Substitutions in a minibinder against a Streptomyces SH3 domain-containing protein

The target is an SH3 domain-containing protein from Streptomyces.

Target sequence: MGAGIATAPTASAASLPKSCIPAYGVPNKATEAVNLRSGPGTKYKSLGILSKGTRFTPSCMTKGASWLYGKVGNGPNKGKNGWVYGAYMKQAV

Starting binder sequence: QSREEIIRLIRMRNAVMKRIRRRIRAAAGPAAGAPVPPEPPIDEDSPLGELLFEIQLRLNRLLQ

Backbone model:
Amino acid sequence: MGAGIATAPTASAASLPKSCIPAYGVPNKATEAVNLRSGPGTKYKSLGILSKGTRFTPSCMTKGASWLYGKVGNGPNKGKNGWVYGAYMKQAV
Amino acid sequence: QSREEIIRLIRMRNAVMKRIRRRIRAAAGPAAGAPVPPEPPIDEDSPLGELLFEIQLRLNRLLQ
């Protein structure tokens, strides 16, 4: 649980980059193997790798949708939260 | 109607992201056999970055 009392990921974003913008929770699917990172950028460590086809439900994004924050929906990293490179995600239609 | 607009926006975003992926693969060269492809920054102030942002904002509004 994030701060333990937050009812949702902090839309307040006061402690995050200004570009952490709420995103709708429609499932995405990884189009490539993609890092699940601790922050929005390659300087943040990888918490694991999501294989192509892994489902991911975003809740927050950086400006320009470069990075998406959300929850992993299946696979070995199911249930983990983290940041993924947005270009490697496809939204379900 | 809203449904048609949502579908069009999703398709547009997916197409833009697909073009970005193609550019990344082209820049990476012939056989970037790395387990995870490169994650180059997207210039958020470029026309492409601004387009992605506006698409997502409109999707958020329509899906709320």

Every structure and every change in binding described here is a computed prediction, not a measurement.

1. How does R19I compare with the incumbent, the best design so far, which for now is the starting binder? R19, in the binder's first helix, has no steady contact with the target. The mutant probably matches the incumbent. I19 makes no lasting contact either, which may be why the lost charge matters so little, and the substitution is not kept.

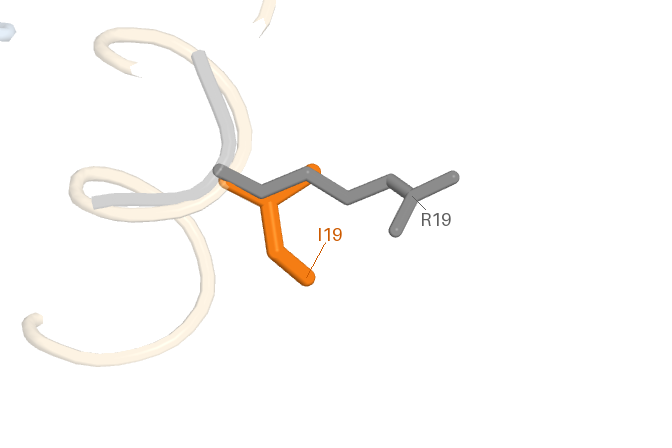
R19I, with the old side chain in gray and the new in orange; target residues, blue in other close-ups, are too distant to appear. The close-ups each come from a single predicted structure, whose polar contacts are dashed; the text counts only contacts that most of the models share.

2. Should we worry about E39N? The binder's loop residue E39 forms a salt bridge with target R37, hydrogen-bonds to N35 and rests against W67 and Y85. Yes, binding is predicted to worsen sharply, and the incumbent stays. N39 touches only target Y85. The shorter, neutral asparagine cannot form the salt bridge and apparently lacks the reach for the other partners.

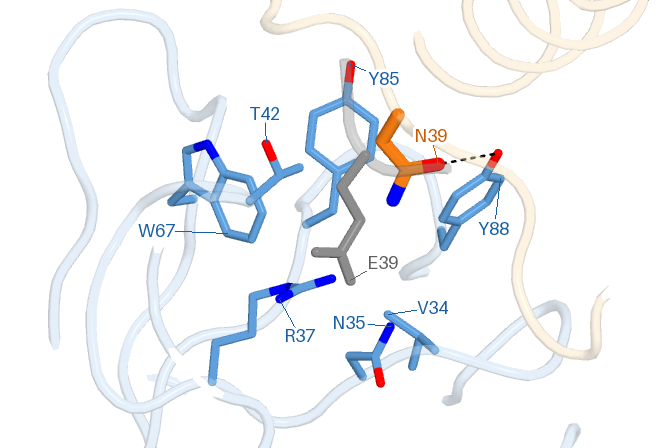
E39N among target N35, R37, W67 and Y85.

3. Is binding preserved in M17R/I24V? In the first helix, binder M17 lies against target G86 and A87, and binder I24 against target Y85 and Y88. Yes, predicted binding is essentially preserved, and the incumbent stands. R17 adds hydrogen bonds to target N28 and the backbone of G86 and M89, while the smaller V24 only grazes the tyrosines. A gain may offset a loss, or neither may matter much.

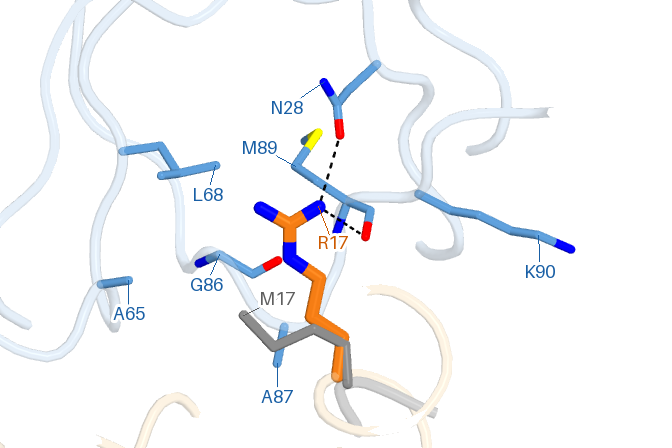
M17R near target N28, G86, A87 and M89.

4. What would you expect from E39R, which replaces the binder glutamate that contacts target N35, R37, W67 and Y85? Expect much weaker binding, so the substitution is dropped. The mutant cannot be placed on the target with confidence, leaving no new contacts to interpret. A likely cause is that a positive side chain now faces target R37, turning attraction into repulsion.

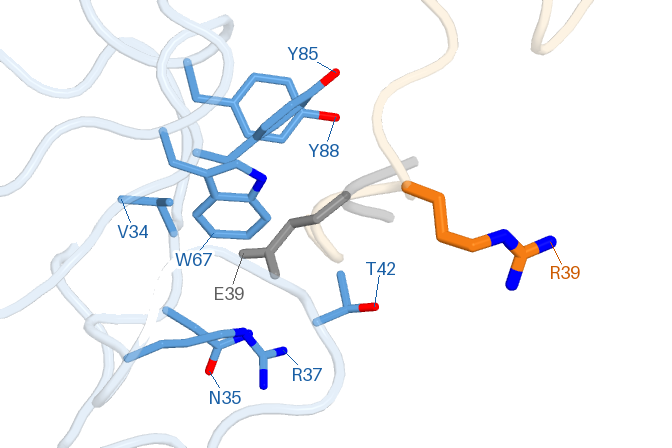
E39R with target N35, R37, W67 and Y85.

5. How does I42V/L63I measure up? Binder I42, in the loop, touches target S66 and Y85, and binder L63, in the second helix, touches target Y24. The mutant is predicted to perform about as well as the incumbent and is not adopted. Both new residues keep the same partners, suggesting that these sites accept small changes between branched, nonpolar side chains.

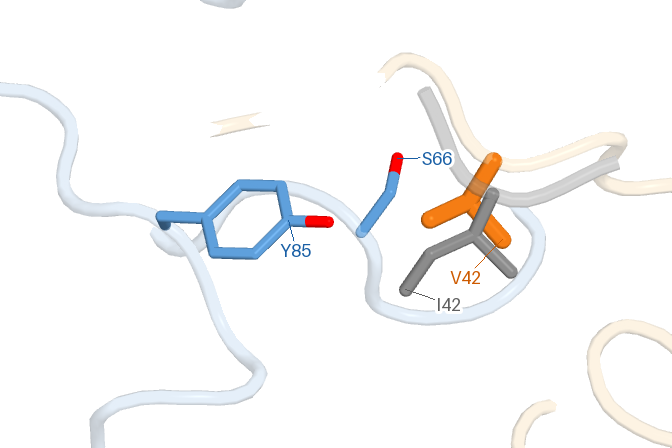
I42V beside target S66 and Y85.

6. Is I42Q/E44D cause for concern? Binder I42 sits against target S66 and Y85, and binder E44 against target K63. Yes, predicted binding falls steeply, and neither substitution is kept. Q42 has no steady partner, D44 hydrogen-bonds through its backbone to target S66, and, among other shifts, binder E39 loses its hydrogen bond to target N35. Losing nonpolar packing at position 42 may unsettle the loop, but the two effects cannot be separated.

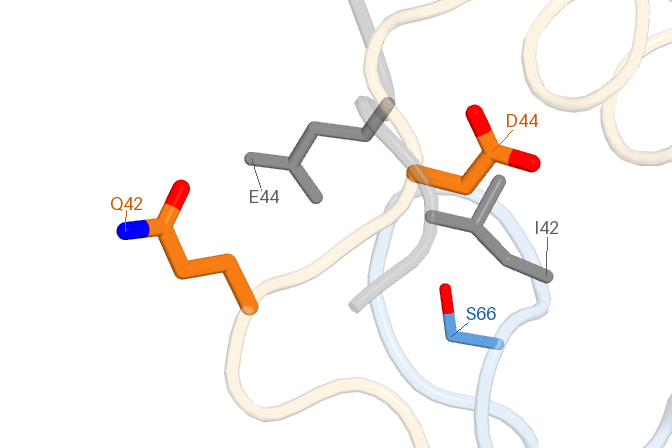
I42Q/E44D near target S66, with the old binder laid onto the new pose.

7. Does binding survive L57V? L57, in the binder's second helix, makes no consistent contact with the target. Yes, modelled binding is essentially unchanged, and the incumbent remains. V57 finds no partner either, so the interface probably has little to gain or lose from the smaller side chain.

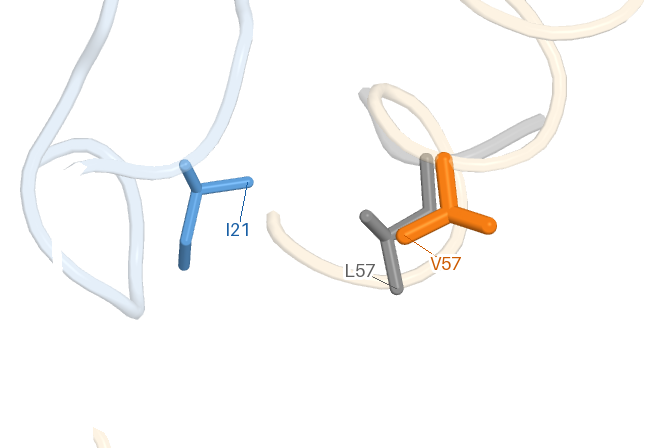
L57V with target I21 nearby.

8. What should happen with I20R? I20, in the binder's first helix, touches target A87. Expect stronger binding, probably: this mutant becomes the incumbent. R20 still touches A87 and adds a hydrogen bond to the backbone of target G64. Elsewhere, binder E44 gains contact with G64, and binder Q56 bonds to the backbone of target Y24. Arginine seems to suit the site because its hydrocarbon stem preserves packing while its polar tip reaches the target's backbone.

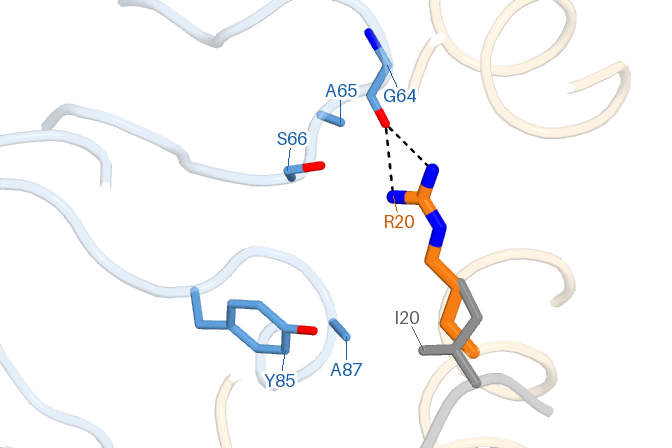
I20R among target G64, A65, S66 and A87.

9. How does E39D fare against the new incumbent? Binder E39 pairs with target R37, hydrogen-bonds to N35 and touches T42, W67 and Y85. The mutant probably underperforms by a wide margin and is set aside. D39 keeps the salt bridge and the T42 contact but loses the rest, and binder P40 loses its backbone hydrogen bond to target Y85. Charge alone appears insufficient: the site seems to need glutamate's extra methylene too.

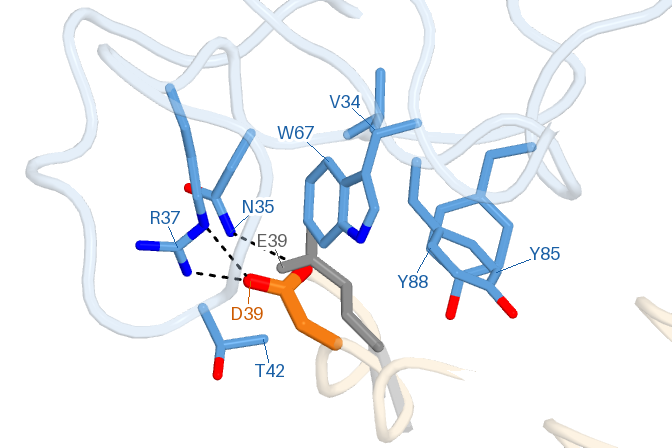
E39D with target N35, R37, T42, W67 and Y85.

10. Should we fear for binding with R21E/E44D? Binder R21 touches target T31, A87 and Y88 and bonds to the A87 backbone. In this incumbent, binder E44 hydrogen-bonds to target T62 and S66 and the backbone of K63, G64 and S66. Yes, binding is predicted to worsen, so the incumbent holds. E21 retains only Y88 and sits near the like charge of target E32, while D44 loses the bonds to the K63 and G64 backbone. Repulsion, shorter reach or both could be responsible.

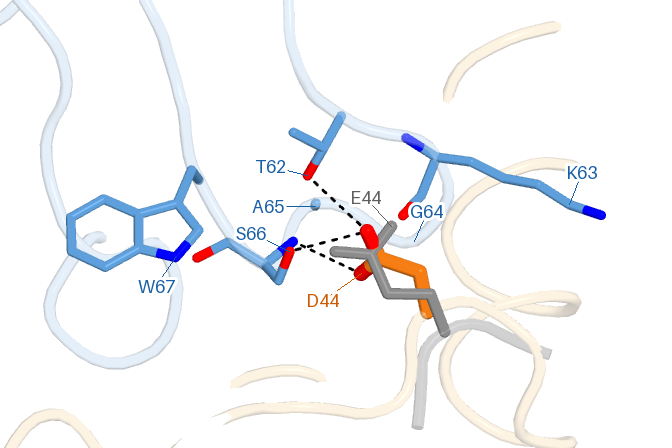
E44D beside the target stretch from T62 to W67.

11. Is binding maintained in R13N? R13, in the binder's first helix, rests against target Q91. Predicted binding is maintained and improved, and R13N joins I20R in the incumbent. N13 still touches Q91, and binder N14 now packs against it too, while binder E39 loses contact with target T42. The smaller residue may let the helix settle around Q91, though such modest changes explain the gain only weakly.

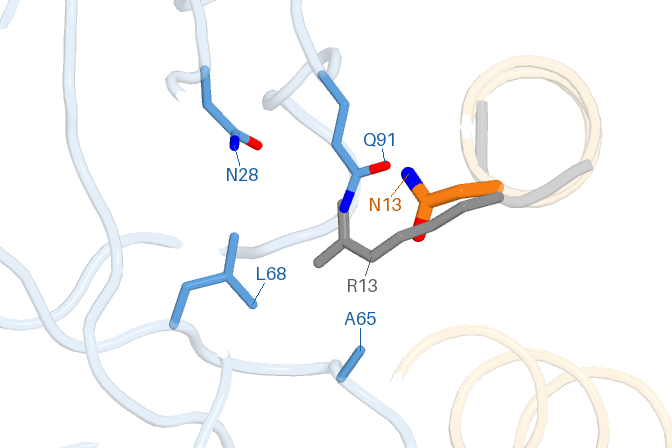
R13N near target N28, A65, L68 and Q91.

12. What would you expect of R22E, a charge reversal at a first-helix binder position with no steady target contact? Expect roughly unchanged binding, which leaves the incumbent in place. E22 also stays clear of the target, so its charge probably has little influence there.

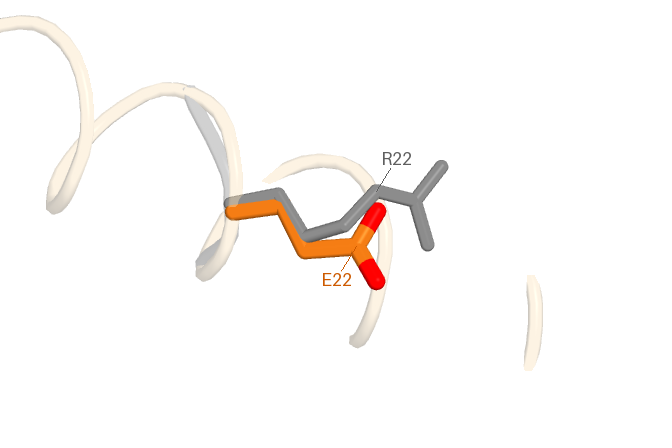
R22E, with no target residue close enough to be drawn.

13. How does E39D compare now that the binder carries N13? Binder E39 still engages target N35, R37, W67 and Y85. The mutant is predicted to fall far short of the incumbent and is discarded. This time no reliable bound arrangement emerges. As in mutant 9, aspartate is probably too short to serve all of glutamate's partners.

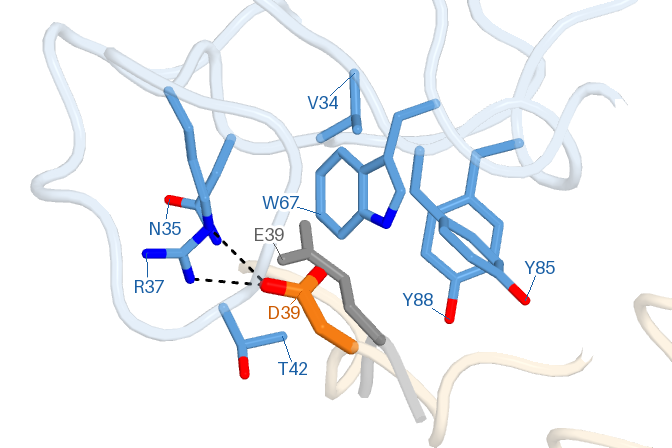
E39D among target N35, R37, W67 and Y85.

14. Need we worry about N14K? Binder N14 lies against target K90 and Q91 and hydrogen-bonds to the Q91 backbone. Yes, computed binding is much weaker, and N14 is retained. K14 still touches Q91 but bonds to the backbone of target V93 instead. Binder I10 loses target V26 and Q91, and binder M17 loses target G86. The longer lysine may displace this part of the helix, and its charge may be unwelcome near target K90.

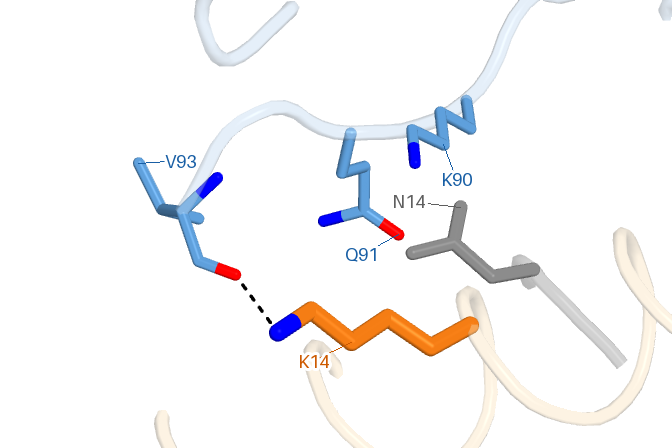
N14K beside target K90, Q91 and V93.

15. Is binding preserved in P40I? The binder's P40 rests on target Y85 and hydrogen-bonds to it through the binder backbone. No, predicted binding is greatly reduced, and the incumbent stays. I40 keeps the hydrogen bond without the packing, and binder E44 loses its bonds to target T62 and the K63 and G64 backbone. Proline's rigid ring probably holds the loop in a shape that positions E44.

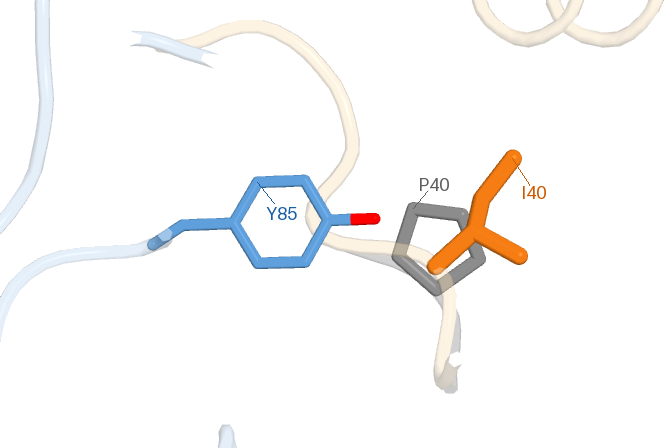
P40I next to target Y85.

16. What would R20I/E39D do? Binder R20 touches target A87 and bonds to the G64 backbone, while binder E39 contacts target N35, R37, W67 and Y85. Expect far weaker binding; the pair is not carried forward. The modelled placement is too uncertain to yield contacts. E39D alone does similar damage in mutant 13, so it could account for the result without any cost from reverting position 20.

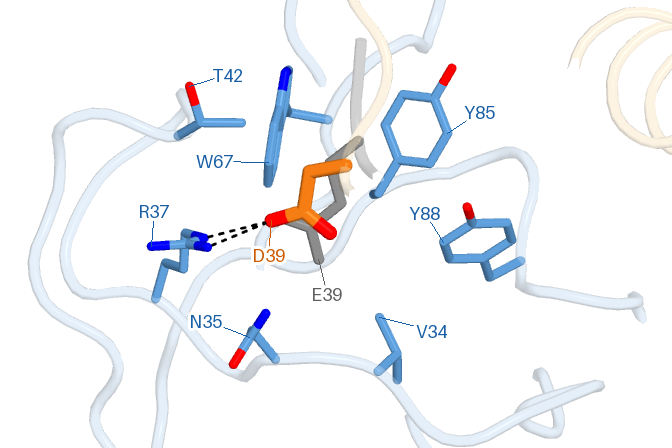
E39D near target N35, R37, W67 and Y85.

17. How does M17Y/I42M stand against the incumbent? Here binder M17 touches target G86, and binder I42 touches target Y85. The mutant probably performs far worse, and both substitutions are dropped. Y17 keeps G86, and M42 touches target S66, Y85 and A87, yet binder E44 loses its bonds to target T62 and the K63 and G64 backbone. That loss, also seen with P40I, may outweigh the added packing, though neither substitution can be singled out.

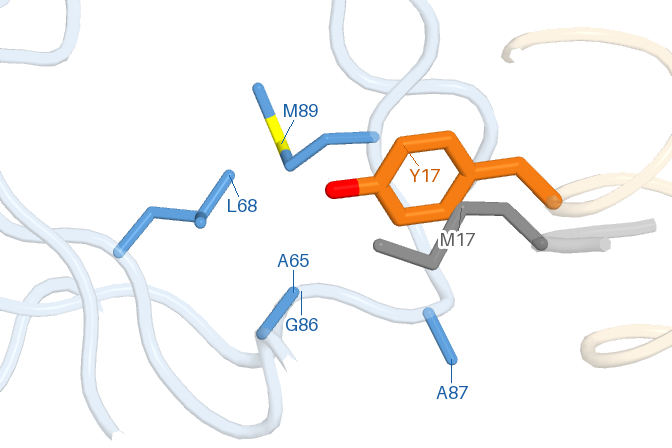
M17Y near target G86, A87 and M89.

18. Is there reason to worry about E44R? Binder E44 hydrogen-bonds to target T62 and S66 and the backbone of K63, G64 and S66. Yes, binding is predicted to weaken greatly, so E44 stays. R44 merely rests against target K63. This target loop seems to offer hydroxyl and backbone amide donors that suit a carboxylate, and arginine's side chain, itself a donor, cannot accept their hydrogen bonds.

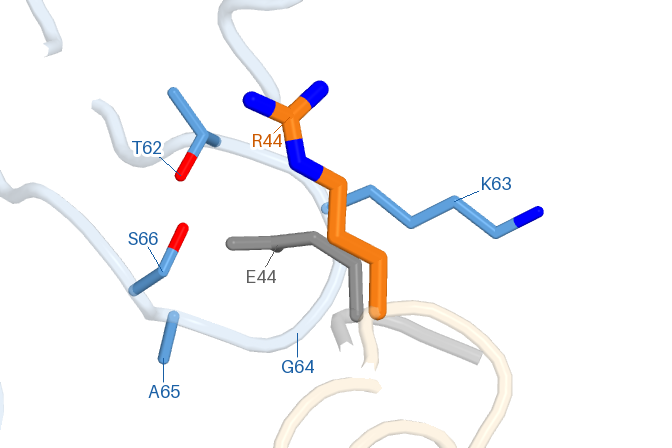
E44R beside target T62, K63, G64, A65 and S66.

19. Does binding hold up in G33K/F53L? The binder's loop residue G33 has no steady target contact, and its second-helix residue F53 touches target I21. It is predicted to hold and improve, making this mutant the incumbent. K33 has no steady partner, and L53 still touches I21. Binder R21 gains a hydrogen bond to the backbone of target M89, while binder N60 loses one to that of target Y24. These contacts do not clearly explain the gain, and neither substitution can take the credit alone.

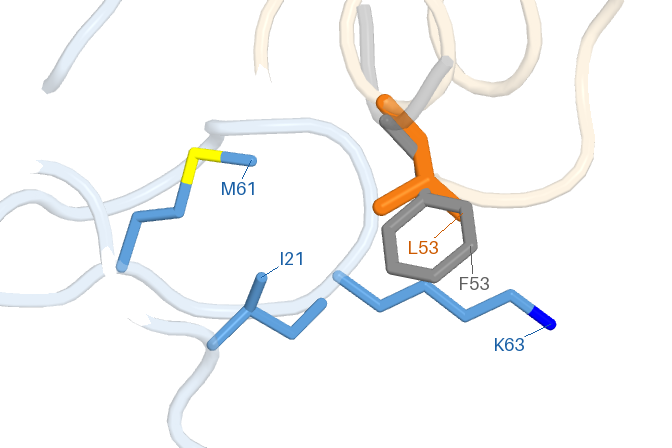
F53L near target I21, M61 and K63.

The best design overall is mutant 19, which carries R13N/I20R/G33K/F53L. It is predicted to bind far better than the starting binder, and its interface is modelled with confidence.

Final binder sequence: QSREEIIRLIRMNNAVMKRRRRRIRAAAGPAAKAPVPPEPPIDEDSPLGELLLEIQLRLNRLLQ

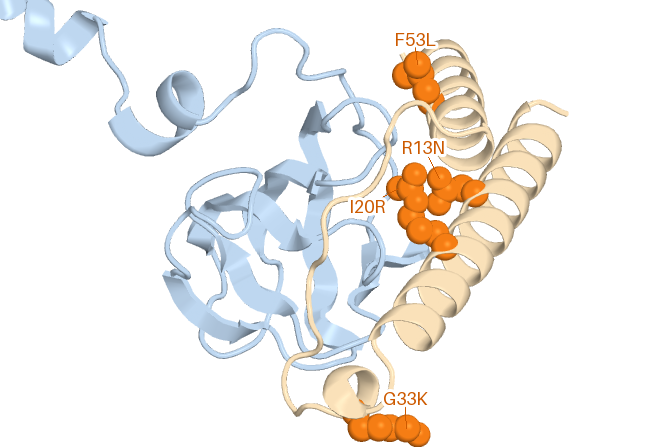
The final complex, with the target in pale blue, the binder in pale orange and the side chains that differ from the start as orange spheres.

The predictions favor a binder loop with glutamates at positions 39 and 44. E39 appears to need both charge and length to engage target R37, N35, W67 and Y85; asparagine, aspartate and arginine all fare much worse. E44 supplies hydrogen-bond acceptors to the target loop from T62 to S66. Between them, the predictions favor proline at 40 and isoleucine or valine at 42, both against target Y85.

In the binder's first helix, they favor asparagine at 13 and 14, beside target Q91, and arginine at 20, reaching the backbone of target G64. Binder R21, against target A87 and Y88, also seems worth keeping. Binder K33 and L53 are supported only as a pair, with leucine providing nonpolar contact to target I21. The substitutions tried at binder positions 19, 22 and 57, which lack steady target contacts, make little difference.

The predictions argue against shortening or neutralizing binder E39, placing a long positive side chain at 14, 39 or 44, or exchanging P40 for isoleucine. M17Y, R21E, I42Q, I42M and E44D call for caution, although each appears only in a pair. Above all, they favor leaving the binder's loop seated on target R37, Y85 and the stretch from T62 to S66.